Antibody substitutions against a bacterial ribonuclease P protein

The antibody Fv covered a patch of the bacterial ribonuclease P protein component made up of strand residues, neighbouring loops and the end of the C-terminal helix. Structures and binding outcomes alike were computed from modelled interfaces, not measured.

Target sequence: MKFETLKRKSDFSRVIKEGSCKRDKYLTLYIFKKAETFGLVRIGLGVSKKIGGAVLRNRIKRVLREALRKVEIKSYNNLDILILVKLDIVTASFLEIKNKLEYSLNSFLTGQL

Starting design: VH: EVQLQQSGPVLVKPGASVKISCKASGYTFTIYWTHWVRQSNGKSLEWIGRIYNNTGKTSYKHNFKDKASLTVDKSSSTAYMELHSLTSEDSAVYYCARDNLDYWGQGTTLTVSS VL: QAVVTQESALTTSPGETVTLTCRSSTGAITTRRPANWVQEKPDHLFTGLIAGTTIRIPGVPARFSGSLIGDKAALTITGAQTEDEAIYFCALHHNGRFVFGGGTKLTVL

Predicted complex (target, then binder):
């Protein structure tokens, strides 16, 4: 999917404070649907310092962005999404990461498990 | 199979209040906004207001801010609209709709008659 | 407050292409000042067709498309079918609020 980076501190805070949260073994997701304008999906990524040093965390963020470009979501735009990855993601292949992201996003957006 | 199931038709006298329900299924209720719209004389549509299902934050068209009160019950995935101080001019069909007006309830006919 | 103007009625035939238009009194409709399209079928059956001026809502048949013609929003039905006989409402969207047009009655003969 096409998306922009979630950048502003206030936007991160709004997504955490007002967005819906879903947690599973691999991910914590926050999703906030904006009411004001019809726009693109914006995504912020968080990788815990517990996973490793900055080089490893940045590599994981890059892999996540590449995987997200291949994800198809069943809803349309106007979403602010924050994705926080957990340790278990480190051992997953690229295809496993893409499939986990796609499943988790779509099940959260549609309410289907 | 997104569904919005509204409460049944209501007949009331002027001055009464009524509460219309809108039960959602087939989607994660808390991610979405719920909009309320009325249709008068089987023709014109008028936006009443919206509520963010996760926080209960509301916004109303100016002429409805003292007429309508929007609430949600997250545990039952149900949105509510309470209409106050009803007059015959409030007789209409009232709808709930999801965010971008993509899915609508079946409508609730309100008749205000003396 | 914005006034949203639509054709009151249009007639088409099965297989023909028909375009409905929507105009705002407060300025041009764009992708940043968008309009939605909603279909009403008999017995108060409302469904969304187009959001954000051009985005087909998932599950809507591919014959429906949203576009801009000058400063107006347009709903085009390419290859109209008899079941497309309905009333079509345009709704201007601004900051999560909607203003509806009067609706266009489409007859398919």
């Amino acid at each position: 999917m096409k998306f922009e980076t979630l950048k502003r501190k206030s936007d991160f805070s709004r997504v955490i404070k007002e967005g819906s949260c879903k947690r599973d073994k691999y991910l914590t997701l926050y999703i906030f649907k904006k009411a004001e304008t019809f726009g693109l999906v914006r995504i912020g990524l968080g990788v815990s310092k517990k996973i490793g040093g900055a080089v490893l965390r940045n590599r994981i963020k890059r892999v996540l962005r590449e995987a997200l470009r291949k994800v198809e979501i069943k809803s349309y735009n106007n979403l602010d999404i924050l994705i926080l990855v957990k340790l278990d993601i480190v051992t997953a292949s690229f295809l496993e990461i893409k499939n986990k992201l796609e499943y988790s996003l779509n099940s959260f957006l549609t309410g289907q498990l | 199979e997104v569904q919005l199931q509204q409460s049944g038709p209501v007949l009331v006298k002027p001055g009464a209040s009524v509460k219309i329900s809108c039960k959602a299924s087939g989607y994660t209720f808390t991610i979405y906004w719920t909009h309320w719209v009325r249709q008068s004389n089987g023709k014109s549509l008028e936006w009443i207001g919206r509520i963010y299902n996760n926080t209960g934050k509301t916004s109303y068209k100016h002429n409805f801010k003292d007429k309508a009160s929007l609430t949600v019950d997250k545990s039952s995935s149900t949105a509510y609209m309470e209409l106050h101080s009803l007059t015959s001019e409030d007789s209409a069909v009232y709808y709930c709709a999801r965010d971008n007006l993509d899915y609508w309830g079946q409508g609730t006919t309100l008749t205000v008659s003396s | 407050q914005a006034v949203v103007t639509q054709e009151s009625a249009l007639t088409t035939s099965p297989g023909e292409t028909v375009t409905l238009t929507c105009r705002s009194s407060t300025g041009a409709i764009t992708t940043r000042r968008p309009a939605n399209w909603v279909q009403e079928k008999p017995d108060h059956l409302f469904t969304g067709l187009i959001a954000g001026t051009t985005i087909r809502i998932p599950g809507v048949p591919a014959r429906f498309s949203g576009s801009l013609i000058g400063d107006k929003a347009a709903l085009t039905i390419t290859g109209a079918q008899t079941e497309d006989e309905a009333i079509y409402f345009c709704a201007l969207h601004h900051n999560g609020r909607f203003v509806f047009g009067g609706g266009t009655k489409l007859t398919v003969l």

H: and L: mark the heavy and light chains, each numbered sequentially, and unprefixed residues are the target's. Each round was built on and compared with the working design, the best so far.

Round 1 tried H:Thr30→Lys + H:Tyr52→Asn + L:Ile55→Val. H:Thr30 had hydrogen-bonded to Ser20, H:Tyr52 had packed against Phe32, and L:Ile55 against Phe38. Predicted binding was far weaker. No reliable pose emerged, so the loss could not be traced to any one substitution.

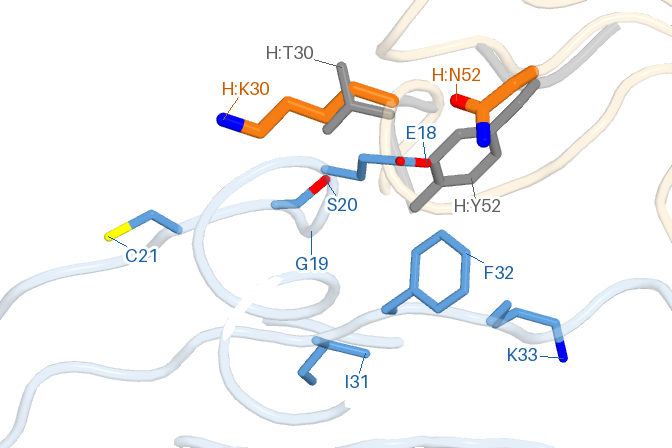
H:Tyr52→Asn and H:Thr30→Lys overlaid on the earlier pose near Ser20 and Phe32, with old side chains gray, new ones orange and target residues blue. Dashes in these pictures mark polar contacts in a single prediction; only those that persist from model to model count as bonds in the text.

Round 2 tested H:Gly26→Val + H:Arg50→Lys + H:Tyr52→Trp. The first two positions had only grazed Thr110 and Ala35, while H:Tyr52 lay against Phe32. The variant was a much poorer predicted binder. The pose shifted, H:Trp52 settled on Ala35, and H:Thr30 lost its bonds to Ser20. The larger ring may not have fitted the original site, though it was not tested alone.

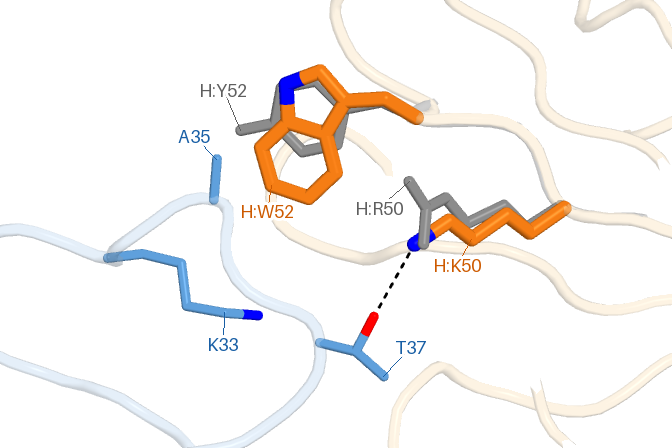
H:Tyr52→Trp and H:Arg50→Lys near Lys33, Ala35 and Thr37, with the old binder overlaid on the new pose.

Round 3 made L:Thr31→Glu, at a CDR-L1 position with no consistent target contact. Predicted binding was stronger, and this became the working design. The glutamate only brushed Phe38 and Gly39, while L:Pro34 replaced L:Ile55 against Phe38. These small changes did not clearly explain the gain.

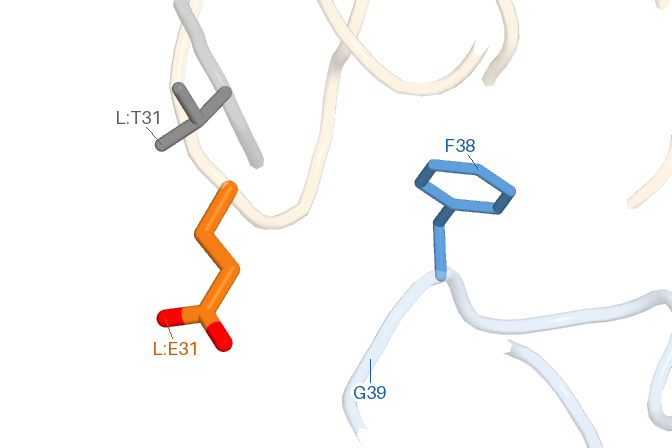
L:Thr31→Glu beside Phe38 and Gly39.

Round 4 combined H:Asn54→Lys + H:Asn100→Asp + L:His93→Tyr. H:Asn54 had hydrogen-bonded to the backbone of Glu18 and Gly19, H:Asn100 had rested on Phe38 and Tyr76, and L:His93 had bonded to the Ala35 backbone. The result was far inferior by the score, with no dependable pose to show why.

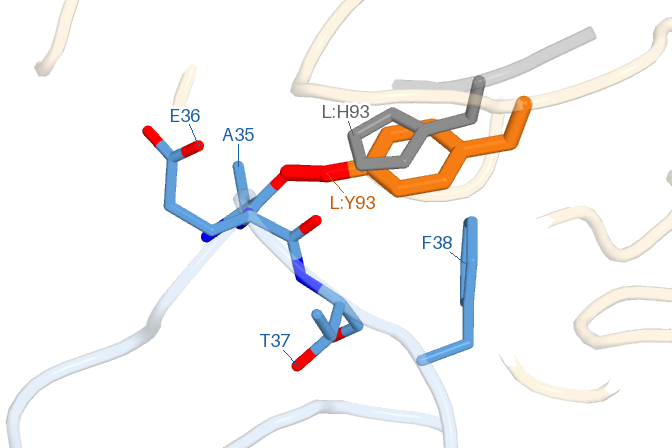
L:His93→Tyr by the loop from Ala35 to Phe38.

Round 5 examined H:Thr30→Val in CDR-H1, where both backbone and side chain had hydrogen-bonded to Ser20. Predicted binding was weaker. The backbone bond survived, but the side-chain bond disappeared, as did the bond from L:Gly96 to Ala35. Valine is shaped like threonine but has no hydroxyl, which suggested that the hydroxyl mattered.

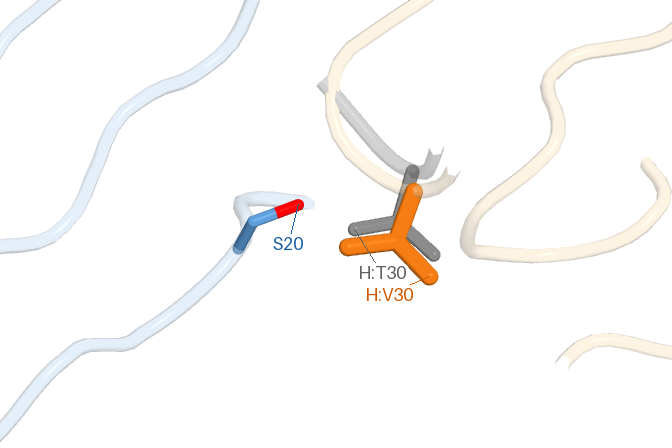
H:Thr30→Val next to Ser20.

Round 6 tried H:Tyr52→Ile + H:Asn54→Lys + H:Asn100→Val + L:His93→Trp. The old residues had contacted, respectively, Phe32, the Glu18 and Gly19 backbone, Phe38 and Tyr76, and the Ala35 backbone. This was a much poorer predicted binder. The model could not place it with confidence, leaving the cause open.

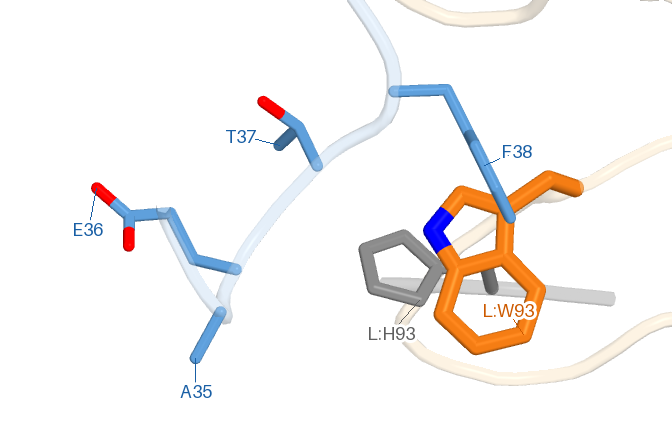
L:His93→Trp near Ala35, Glu36, Thr37 and Phe38.

Round 7 took L:His93→Tyr alone, replacing the CDR-L3 residue bonded to the Ala35 backbone. Predicted binding was much weaker. The tyrosine packed against Glu36 and Phe38 but made no bond to Ala35, and L:Gly96 lost its own. In these surroundings, the added packing apparently could not make up for the hydrogen bonds.

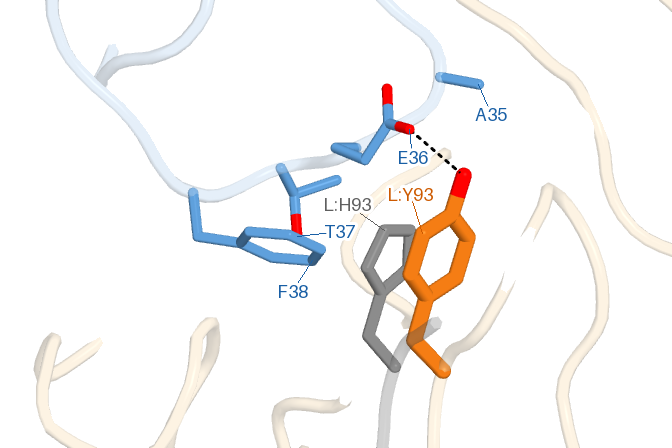
L:His93→Tyr alongside Ala35, Glu36 and Phe38.

Round 8 made H:Asp99→Tyr in CDR-H3, where the aspartate had packed against Lys33 and formed a salt bridge with it. By the score, the variant was far inferior. It had no reliable pose, but a plausible cause was that Lys33 had lost its only acidic partner on the antibody.

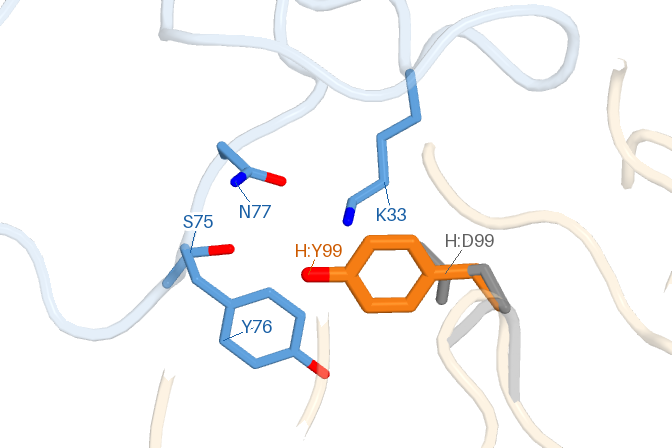
H:Asp99→Tyr overlaid on the earlier pose near Lys33, Tyr76 and Asn77.

Round 9 tested H:Tyr32→Glu in CDR-H1. The tyrosine had lain against Lys33 and hydrogen-bonded to the Leu109 backbone. The variant was a better predicted binder and was carried forward. H:Glu32 gave up the Leu109 bond but kept the packing and added a salt bridge to Lys33, while H:Tyr52 gained contacts with Glu18. A negative charge probably suited the lysine better than a neutral ring.

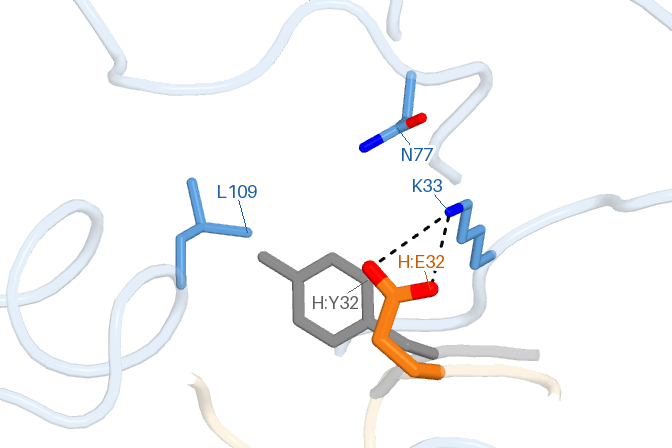
H:Tyr32→Glu with Lys33, Asn77 and Leu109.

Round 10 combined H:Trp33→Tyr + H:Asp99→Tyr + L:His93→Tyr + L:Phe98→Tyr. H:Trp33 had packed on Lys33 and bonded to its backbone, and H:Asp99 had paired with its charge. L:His93 had bonded to Ala35 and touched Glu36, while L:Phe98 had no lasting contact. Predicted binding was stronger, and all four entered the working design.

H:Tyr33 hydrogen-bonded to the backbone of Lys33 and Ala35, H:Tyr99 to that of Lys34 and Glu36, and L:Tyr93 to that of Ala35. All three packed along this stretch, while L:Tyr98 stayed clear of it. Tyrosine offers a flat ring and a hydroxyl, a useful pairing against exposed backbone. Two of these substitutions had each lowered predicted binding alone, so context evidently mattered. H:Glu32 may have freed H:99 from pairing with Lys33, and the smaller ring at H:33 may have made room, but neither idea was tested separately.

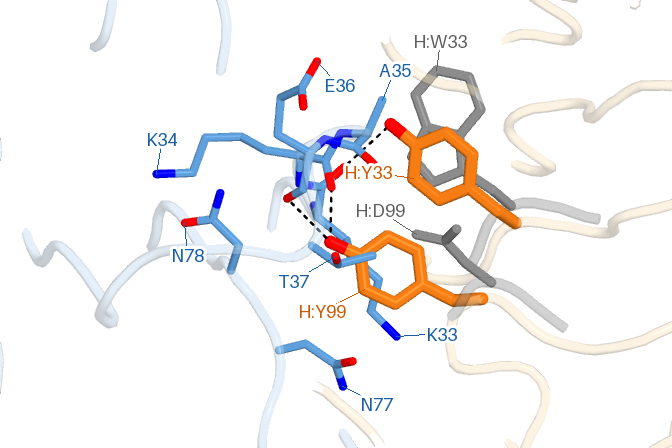
H:Asp99→Tyr and H:Trp33→Tyr along Lys33 to Thr37, near Asn77.

Round 11 tried H:Thr30→Tyr + H:Tyr33→Ile + L:Gly96→Arg. H:Thr30 had bonded to Ser20, H:Tyr33 had held Lys33 through Ala35, and L:Gly96 had skimmed Glu36. Predicted binding was far weaker, and no trustworthy pose was found. Removing the H:Tyr33 ring and hydroxyl was one possible cause.

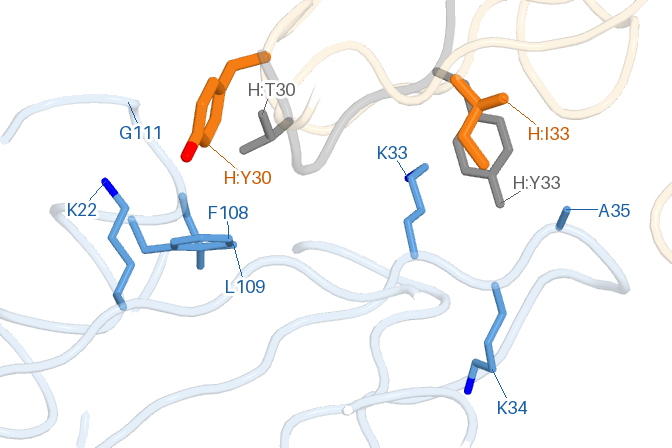
H:Tyr33→Ile and H:Thr30→Tyr with Lys22, Lys33, Ala35 and Phe108.

Round 12 made L:Tyr98→Gln, at a position without stable target contact. The variant was about level by the score and was not kept. Glutamine made no steady contact either, so the ring seemed dispensable.

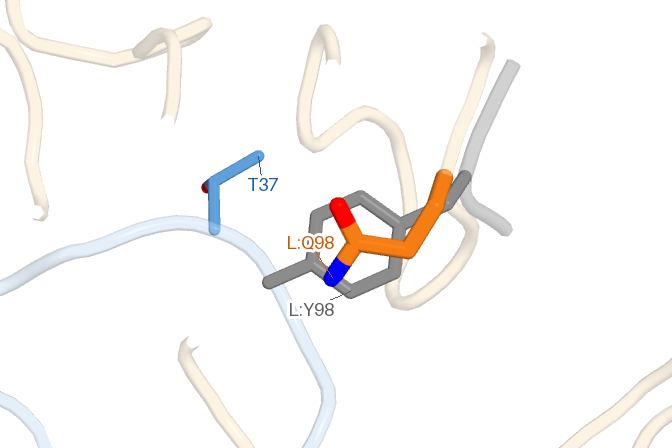
L:Tyr98→Gln near Thr37.

Round 13 tested L:Ile55→Leu in CDR-L2, where isoleucine now packed against Tyr76. Predicted binding was essentially unchanged, and isoleucine stayed. Leucine only grazed Tyr76, suggesting that this contact contributed little.

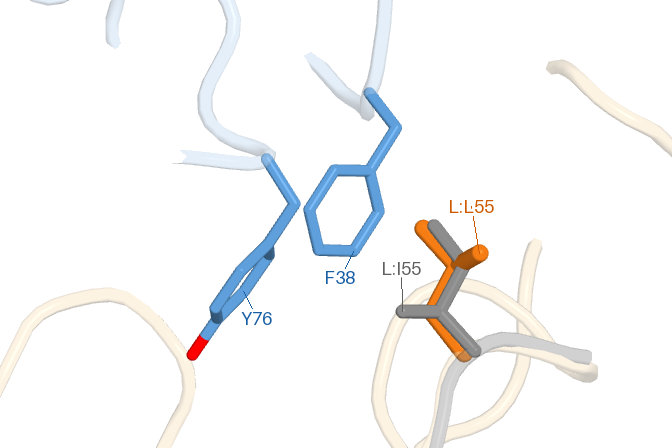
L:Ile55→Leu beside Phe38 and Tyr76.

Round 14 combined H:Arg50→Asp + H:Tyr99→His + L:Arg32→Ser + L:Tyr93→Phe. H:Arg50 had brushed Ala35 and L:Arg32 had packed on Phe38, while both tyrosines had packed and hydrogen-bonded along the Ala35 loop. It was a poorer predicted binder. H:Asp50 and L:Ser32 made no steady contact. H:His99 still bonded to backbone but no longer reached Thr37 or Asn77, and L:Phe93, lacking a hydroxyl, lost the Ala35 bond. Any of these losses could have contributed.

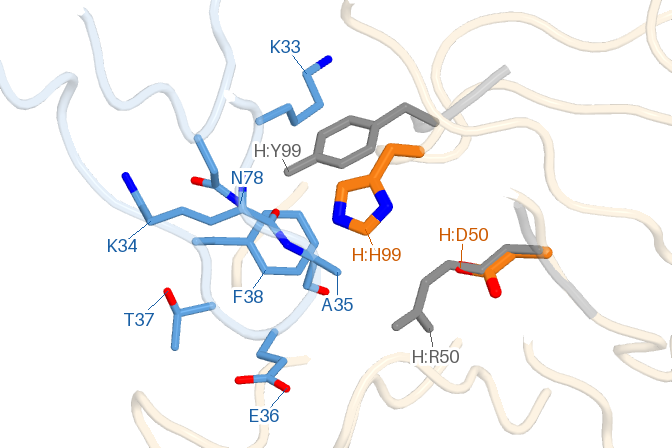
H:Tyr99→His and H:Arg50→Asp by the stretch from Lys33 to Phe38.

Round 15 tried H:Ile31→Met + H:Asn54→His + H:Tyr99→Asp + H:Leu101→Ile. H:Ile31 had packed against the target's Ile31, Phe108 and Leu109, and H:Asn54 had contacted Glu18 through Ser20. H:Tyr99 had spanned Lys33 to Thr37, while H:Leu101 had no regular contact. The variant scored as far inferior. Without a confident pose, the effects could not be separated.

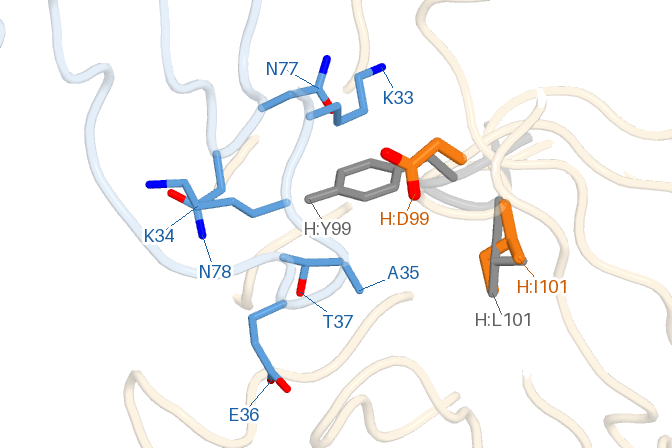
H:Tyr99→Asp and H:Leu101→Ile overlaid on the earlier pose near Lys33 to Thr37 and Asn77.

Round 16 tested L:Gly52→Val + L:Ile55→His + L:Gly96→Asp. L:Gly52 had made no steady contact, L:Ile55 had rested on Tyr76, and L:Gly96 had skimmed Glu36. Predicted binding was stronger, and the working design took all three. L:Val52 packed against Thr37, Phe38 and Tyr76, L:His55 kept the Tyr76 contact, and L:Asp96 just brushed Ala35. Valine filling space beside the two aromatic rings was a likely reason, although it was not tested alone.

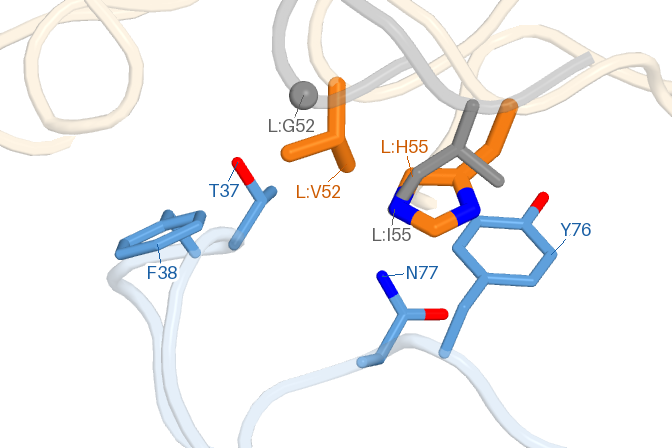
L:Gly52→Val and L:Ile55→His with Thr37, Phe38 and Tyr76.

Round 17 made H:Asn100→Leu + L:Glu31→Phe + L:His55→Phe. H:Asn100 had hydrogen-bonded to Tyr76 and Asn77, L:Glu31 had packed on Phe38, and L:His55 on Tyr76. This was a far poorer predicted binder, with no dependable pose. Leucine cannot make asparagine's side-chain hydrogen bonds, but either phenylalanine could also have been responsible.

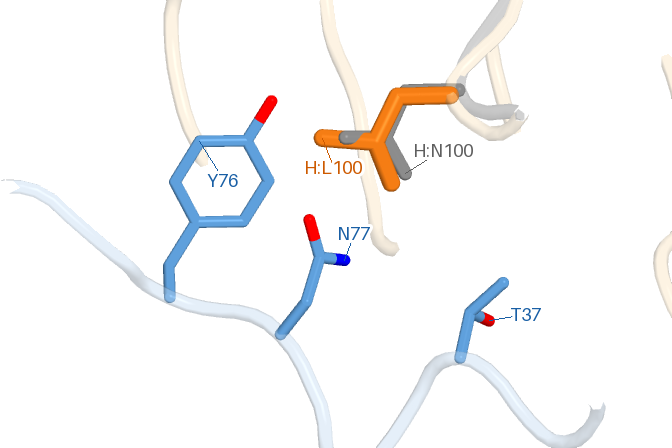
H:Asn100→Leu overlaid on the earlier pose near Thr37, Tyr76 and Asn77.

The best design was that of round 16, which also carried the substitutions of rounds 3, 9 and 10. It had a confidently modelled interface and far stronger predicted binding than the start.

Final design: VH: EVQLQQSGPVLVKPGASVKISCKASGYTFTIEYTHWVRQSNGKSLEWIGRIYNNTGKTSYKHNFKDKASLTVDKSSSTAYMELHSLTSEDSAVYYCARYNLDYWGQGTTLTVSS VL: QAVVTQESALTTSPGETVTLTCRSSTGAITERRPANWVQEKPDHLFTGLIAVTTHRIPGVPARFSGSLIGDKAALTITGAQTEDEAIYFCALYHNDRYVFGGGTKLTVL

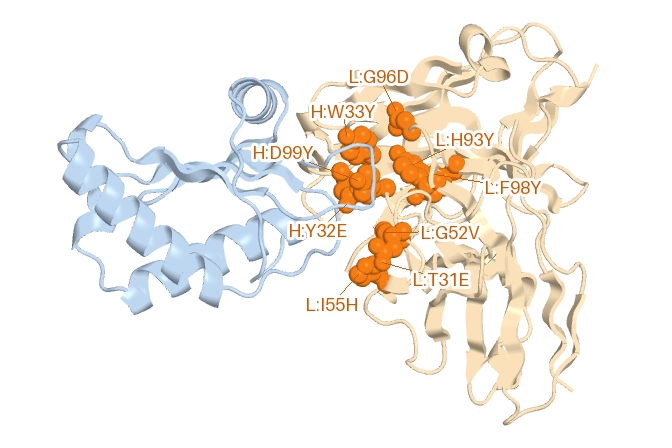
The final complex, with the target pale blue, the binder pale orange and side chains that differ from the start as orange spheres.

The predictions favored an acidic partner for Lys33, supplied by H:Glu32, and tyrosines at H:33, H:99 and L:93, together, to pack along Lys33 to Thr37 and bond to its backbone. Around Phe38 and Tyr76 they favored a compact hydrophobic residue at L:52, glutamate at L:31 and a polar H:Asn100 reaching Tyr76 and Asn77. On the other flank, the favored design kept the H:Thr30 hydroxyl on Ser20, H:Tyr52 on Phe32, H:Asn54 on the Glu18 and Gly19 backbone, and H:Thr28 and H:Ile31 against Phe108. L:55 and L:98 tolerated the single swaps tried.

The predictions argued against leaving Lys33 without an opposite charge, trading hydrogen bonds for packing alone, or introducing tyrosine at H:99 or L:93 without its accompanying changes. Every variant altering H:Tyr52, H:Asn54 or H:Asn100 was also a much poorer predicted binder, though these positions were only changed in combinations.